Engineer: The target is a DUF6894 domain-containing protein from Sphingomonadaceae: MGRYFFHLRDHTDEMLDPDGVELSGIVEACSVALEAARDTLSHDMKNGVLDLRYRIDVEHAVAGLVHSLPFKQAFSVIELD

The starting antibody Fv, numbered sequentially along each chain, is: VH: EVQLVQSGAEVKKPGSSVKVSCKASGGIFSDYSISWVRQAPGQGLEWMGVIYPLYGTTNYAQKFQGRVTITADESTSTAYMELSSLRSEDTAVYYCARSLTRTIEPPYWGQGTLVTVSS VL: NFMLTQPHSVSESPGKTVTISCTRSSGSGLIPSVQWYQQRPGSAPTTVIYENSKRPSGVPDRFSGSIDSSSNSASLTISGLKTEDEADYYCQSREIIRLIYVFGGGTKLTVL

Co-folded model of the target and the binder:
Amino acid sequence: MGRYFFHLRDHTDEMLDPDGVELSGIVEACSVALEAARDTLSHDMKNGVLDLRYRIDVEHAVAGLVHSLPFKQAFSVIELD
Amino acid sequence: EVQLVQSGAEVKKPGSSVKVSCKASGGIFSDYSISWVRQAPGQGLEWMGVIYPLYGTTNYAQKFQGRVTITADESTSTAYMELSSLRSEDTAVYYCARSLTRTIEPPYWGQGTLVTVSS
Amino acid sequence: NFMLTQPHSVSESPGKTVTISCTRSSGSGLIPSVQWYQQRPGSAPTTVIYENSKRPSGVPDRFSGSIDSSSNSASLTISGLKTEDEADYYCQSREIIRLIYVFGGGTKLTVL
Repeated sequence: MGRYFFHLRDHTDEMLDPDGVELSGIVEACSVALEAARDTLSHDMKNGVLDLRYRIDVEHAVAGLVHSLPFKQAFSVIELD
Repeated sequence: EVQLVQSGAEVKKPGSSVKVSCKASGGIFSDYSISWVRQAPGQGLEWMGVIYPLYGTTNYAQKFQGRVTITADESTSTAYMELSSLRSEDTAVYYCARSLTRTIEPPYWGQGTLVTVSS
Repeated sequence: NFMLTQPHSVSESPGKTVTISCTRSSGSGLIPSVQWYQQRPGSAPTTVIYENSKRPSGVPDRFSGSIDSSSNSASLTISGLKTEDEADYYCQSREIIRLIYVFGGGTKLTVL
């Protein structure tokens, strides 16, 4: 149990999560980050864009940075061959 | 003990602007976020935007981007919402709501401010 | 961007139980933080549930909230209905990584 913050970052800029979310632990926090990344990518895809510049950094209120998820790692590409 | 008191009702003409205030008491002002929410007659609640005074961060709903400005004055514990280029469909009750950042507390609402836009 | 869908109206008799749903209508995202507000005619909204299931001080325990991740929905349940519970009820949530808040369309509860 703890409060987790989900920061959106790229190489130069960030949008910090000022509120955080109460979650049961790191496993749930990683799942939340994955769903947030996929939700963002889905929205971008409807506009014809796949923007992979970002990552979600997961901060625990006490432990600090506990997980980092690059957008490019939130999905798999399957192609014919 | 937590109280949000908003400024009084206003009557405005189309094309003008309105600035509604929301004075907070209780707690440390910068520990809270303040959202602005409006409700047209007979309609539901519509989120307009939020300010986080501690971080200096604002964000607005896309519908209001370019017309709304939300500010805060820590010395008076007061948040402001200014809506420009008013139209008749902007007639609504405007509420402020406050939540403690970084922890879990229930949101608290101001009493509402009626803004009437008529020609 | 996502929307929260609520039934337009519900009604039930005093002493009975009513459940008001709140469903995320698009995307694969979770509903991780849901607030429920009560609004009586002519009054400002008040919080009856926050963080999915927590009650503010002074809110009776006959008000309860839950979330169902498998159906991407939240529920407000009011047991032992009283005539003073007649009001509009709104759910509210947010996006995890953006400062965007979303309200449901509201549900009018009539107690007959």

Analyst: All structures and outcomes here come from computation, with none measured by experiment.

Engineer: Does R102G in VH CDR-H3 make the antibody less effective at binding?

Analyst: No, it is predicted to be more effective, and becomes the current lead. VH Arg102 rests against target Phe5; glycine gives that up but forms a backbone-to-backbone hydrogen bond with Pro18, in a target loop. That main-chain pairing may be worth more than the lost packing.

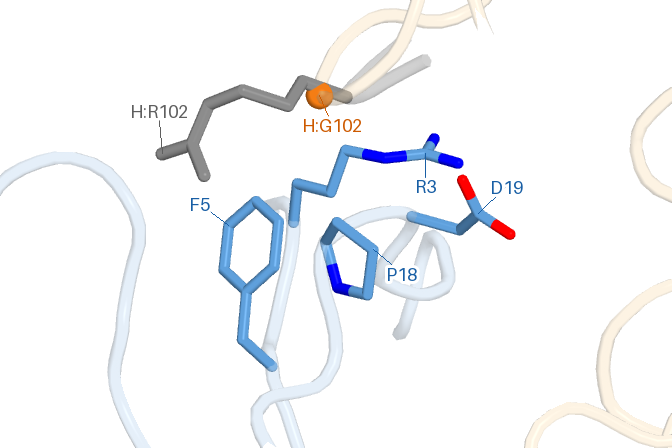
VH R102G near target Phe5 and Pro18, with the old side chain gray, the new residue orange and target residues blue. Here and below, any dashes link polar atoms that lie close in one sampled model; the discussion ignores those that don't recur across predictions.

Engineer: Does a variant with VH T103Q, VL G29R and VL I96F bind more tightly than the current lead?

Analyst: No; predicted binding is much weaker. VL Arg29 gains salt bridges to target Glu28 and Glu35, and VL Phe96 keeps isoleucine's hydrophobic partners. However, VH Gln103 loses a faint touch on target Arg3, and VH Tyr52 lets go of target Asp19. No single mutation can be blamed.

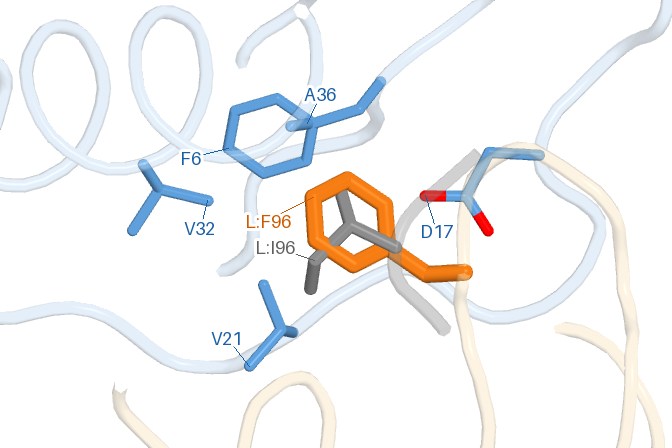
VL I96F among target Phe6, Val32 and Ala36.

Engineer: In which direction does VL Y101W push binding?

Analyst: Downward, in the prediction. VL Tyr101, in CDR-L3, hydrogen-bonds to target Asp19, whereas tryptophan finds no stable contact. The tyrosine hydroxyl probably reaches the carboxylate in a way the bulkier indole cannot.

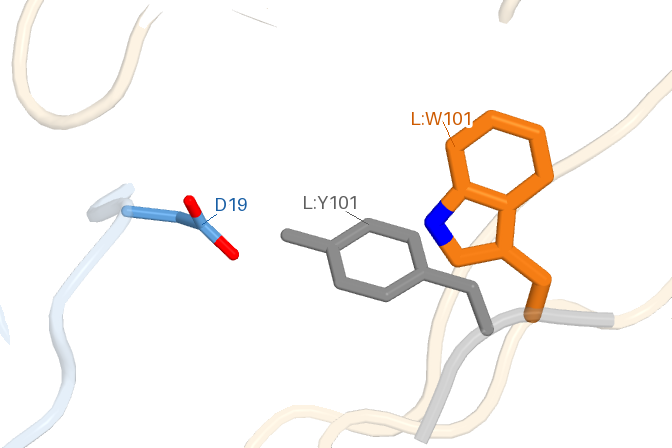
VL Y101W beside target Asp19.

Engineer: Do VH G102A, VL S28G and VL R94Y make the binder less effective?

Analyst: Yes, far less, as modelled. VH Ala102 meets target Phe5 but lacks the backbone bond to Pro18. VL Gly28 loses serine's hydrogen bonding to target Asp39. VL Tyr94 still bonds to the backbone of target Gly20 but, being neutral, cannot replace arginine's salt bridge to Asp17. Any of these losses could contribute.

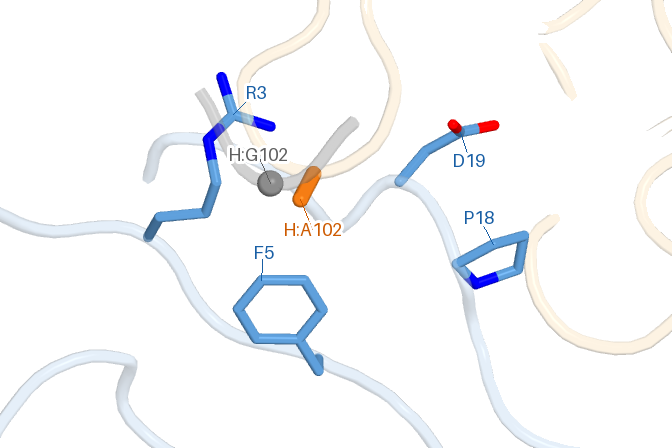
VH G102A near target Phe5 and Pro18.

Engineer: Does VH G102I with VL I96L bind more tightly than the current lead?

Analyst: No; computed binding is far weaker. VL Leu96 keeps the same hydrophobic neighbours, but VH Ile102 only grazes target Pro18, without the backbone bond, and VH Tyr52 loses target Asp19. A beta-branched residue may distort CDR-H3, though neither mutation is tested alone.

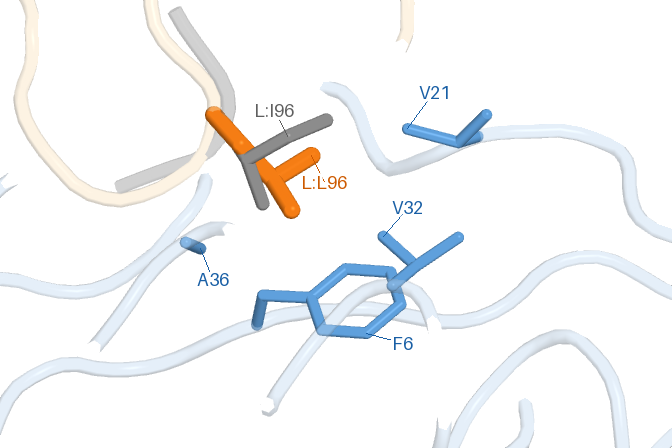
VL I96L among target Phe6, Val32 and Ala36.

Engineer: Which way do VH Y52L and VL I97D push binding?

Analyst: Sharply downward, by prediction. In CDR-H2, VH Leu52 still touches target Pro18 but has no hydroxyl for Asp19. VL Asp97 gains a hydrogen bond to target Thr40 and loses isoleucine's contact with Leu8. Placing its charge against nonpolar target Ala36 and Ile56 is plausibly costly.

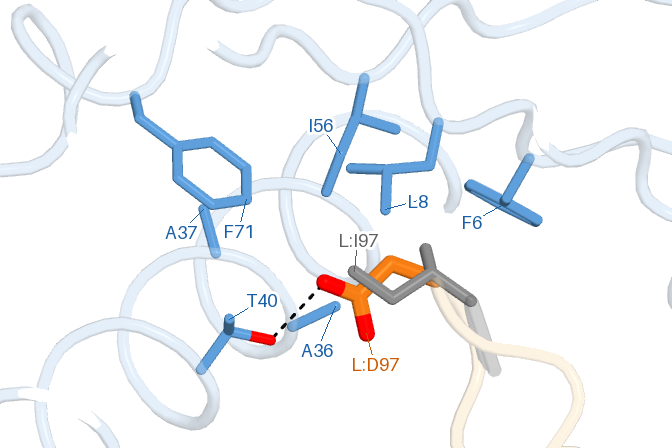
VL I97D near target Leu8, Ala36, Thr40 and Ile56.

Engineer: Do VH I104Y and VL G29K leave the binder less effective?

Analyst: No; it is predicted to be about equally effective, so the current lead stays. VH Tyr104, like isoleucine, only skims target Arg3. VL Lys29 lies against target Glu35, which glycine merely brushes, but forms no salt bridge.

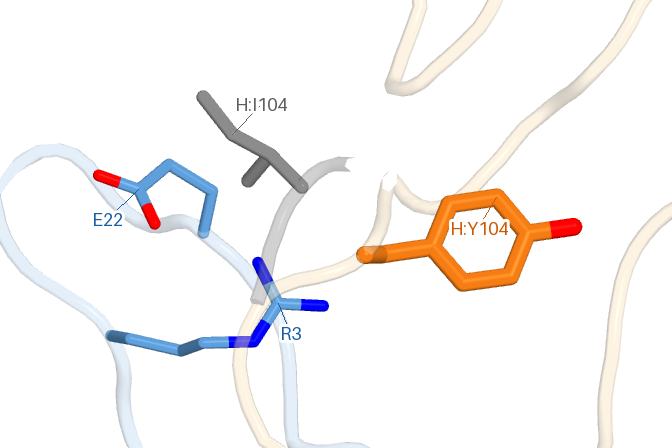
VH I104Y near target Arg3 and Glu22.

Engineer: Is binding tighter with R94Q, I96H and I97Y, all in VL?

Analyst: No; it is expected to be far weaker. The variant has no reliable pose, so its contacts cannot explain why. In the current lead, VL Arg94 pairs with target Asp17, while VL Ile96 and Ile97 cover target Phe6, Leu8, Val32, Ala36 and Ile56. Removing the charge and both aliphatic side chains may undo that grip.

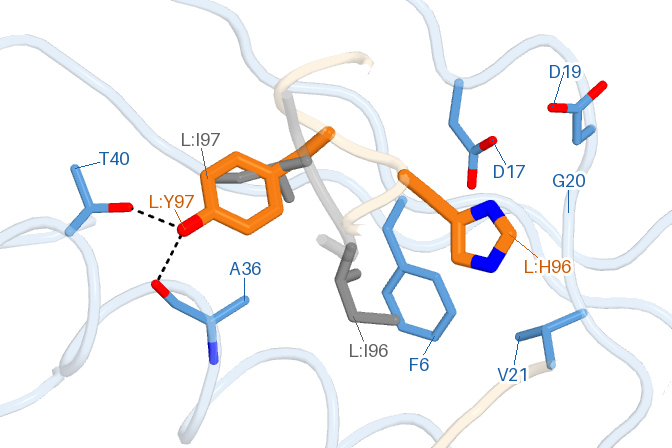
VL I97Y and I96H with target Phe6, Val21, Ala36 and Thr40.

Engineer: Where do VL R94H and VL Y101W send binding?

Analyst: Steeply downward, as computed. VL His94 loses both the salt bridge to target Asp17 and the bond to Gly20, and VL Trp101 again misses target Asp19. The drop exceeds that of Y101W alone, suggesting that short, mostly neutral histidine is a poor substitute for arginine here.

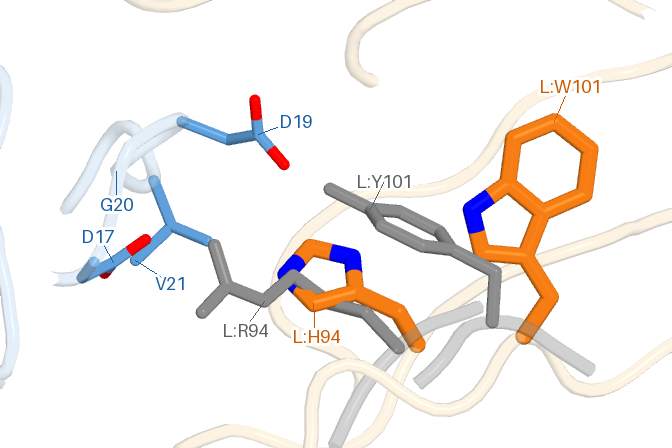
VL R94H and Y101W beside target Asp17, Asp19 and Gly20.

Engineer: Do VL P32V and VL L99N render the binder less effective?

Analyst: No, more effective in the prediction, and both join VH R102G in the current lead. In CDR-L1, VL Pro32 hardly reaches the target, whereas valine settles against target Val21 and Val32. VL Asn99 keeps leucine's contact with target Pro18. Better hydrophobic packing is a plausible cause, but the mutations' contributions cannot be separated.

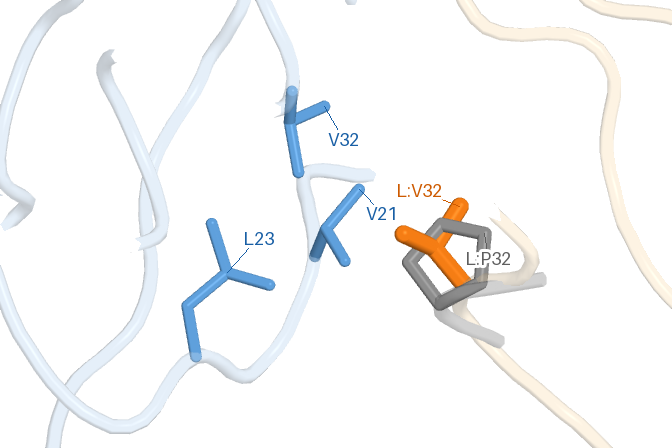
VL P32V near target Val21, Leu23 and Val32.

Engineer: Does VH G102A alone bind more tightly than this lead?

Analyst: No, modelled binding is essentially unchanged, and glycine stays. Alanine adds contact with target Phe5 and this time keeps the backbone bond to Pro18. A side chain seems acceptable here provided that bond survives.

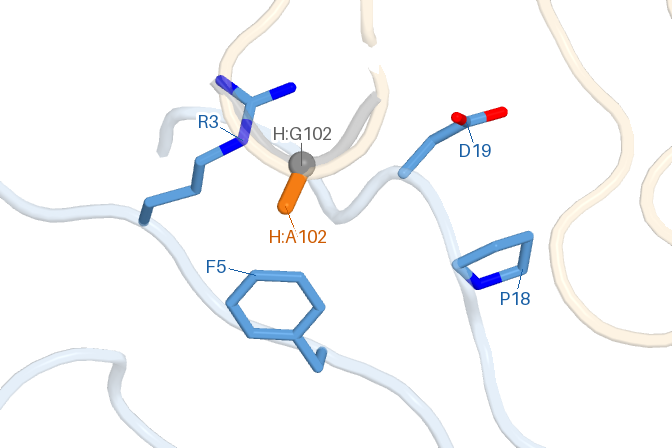
VH G102A beside target Phe5, Pro18 and Asp19.

Engineer: In which direction do VH G102L and VH I104A move binding?

Analyst: Nowhere; predicted binding stays about level, and neither is kept. VH Leu102 retains the bond to target Pro18, leans on Phe5 and adds a backbone hydrogen bond to Arg3. VH Ala104 gives up isoleucine's packing against target Arg3 and Glu22. Gains and losses may cancel, or both may be minor.

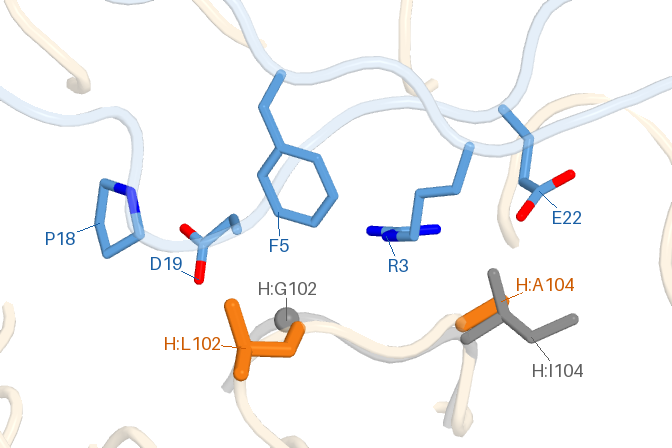
VH G102L and I104A near target Arg3, Phe5, Pro18 and Glu22.

Engineer: Do VH T103D, VL E51F and VL N52H make the binder less effective?

Analyst: Yes, much less by prediction, and no trustworthy pose emerges. In the current lead, VH Thr103 has a backbone bond to target Arg3, VL Glu51 in CDR-L2 forms a salt bridge with that arginine, and VL Asn52 just brushes target Glu22. Phenylalanine cannot make the salt bridge, which is one possible explanation.

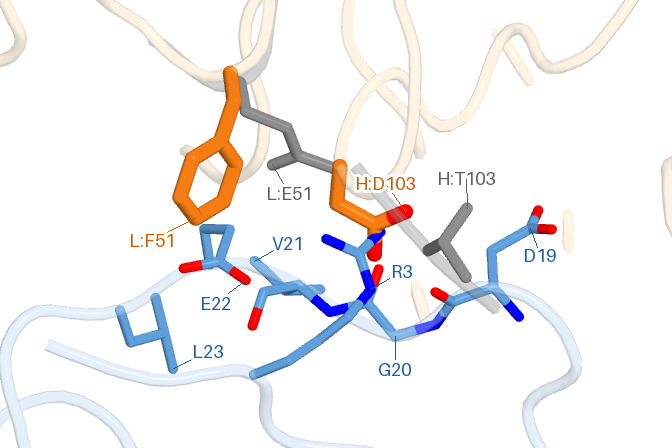
VH T103D and VL E51F, laid onto the earlier design's pose, near target Arg3 and Glu22.

Engineer: Does VH I104Q with VL G27H bind more tightly?

Analyst: No, computed binding is about the same, and the current lead stands. VH Gln104 keeps contact with target Glu22 but not Arg3. VL His27, like glycine, scarcely meets target Asp39. Both positions appear tolerant.

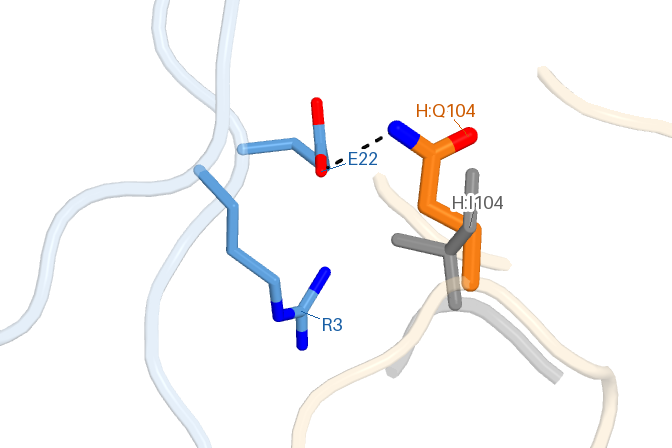
VH I104Q beside target Arg3 and Glu22.

Engineer: Which way do VH T103D, VL S28F and VL R94K push binding?

Analyst: Upward, in the prediction, making this the current lead. Where VL Ser28 now only grazes target Asp39, phenylalanine lies along Arg38, Asp39 and Ser42 of the target helix. VL Lys94 preserves arginine's bonds to target Asp17 and Gly20 and adds packing against Val21. VH Asp103 keeps the backbone bond to target Arg3. Broader packing with the polar bonds intact may explain the gain, though the credit belongs to the set.

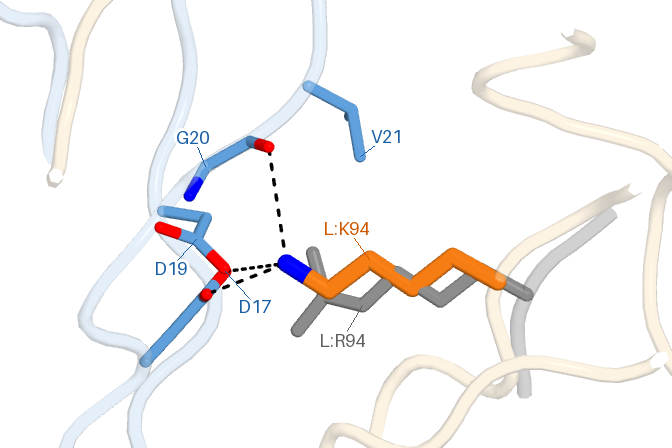
VL R94K beside target Asp17, Gly20 and Val21.

Engineer: Which design ranks best overall?

Analyst: The one carrying VH R102G and T103D with VL S28F, P32V, R94K and L99N. It has a confidently modelled interface and is predicted to bind far better than the start: VH: EVQLVQSGAEVKKPGSSVKVSCKASGGIFSDYSISWVRQAPGQGLEWMGVIYPLYGTTNYAQKFQGRVTITADESTSTAYMELSSLRSEDTAVYYCARSLTGDIEPPYWGQGTLVTVSS VL: NFMLTQPHSVSESPGKTVTISCTRSSGFGLIVSVQWYQQRPGSAPTTVIYENSKRPSGVPDRFSGSIDSSSNSASLTISGLKTEDEADYYCQSKEIIRNIYVFGGGTKLTVL

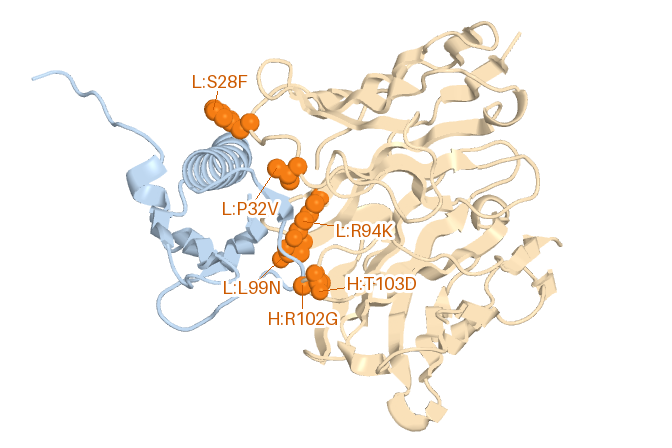
The final complex, with the target pale blue, the binder pale orange and side chains that differ from the start as orange spheres.

Engineer: What does this target want from a binder?

Analyst: The predictions favor polar partners for the target loop from Asp17 to Gly20. That means lysine or arginine at VL 94 for Asp17, tyrosines at VL 101 and VH 52 for Asp19, and a VH 102 residue whose backbone reaches Pro18, as glycine, alanine and leucine can. They also favor an acid at VL 51 facing target Arg3.

Nonpolar packing supplies much of the rest: isoleucines at VL 96 and 97 against the target's strands and helix, valine at VL 32, and phenylalanine at VL 28 along the helix. VH 104 and VL 27 look more permissive.

The predictions disfavor tryptophan at VL 101, neutral residues at VL 94, polar replacements at VL 96 and 97, and changes that break the bonds to target Pro18 or Asp19. Most of these preferences come from combined mutations, so those at VH 102 and VL 101 have the most direct support.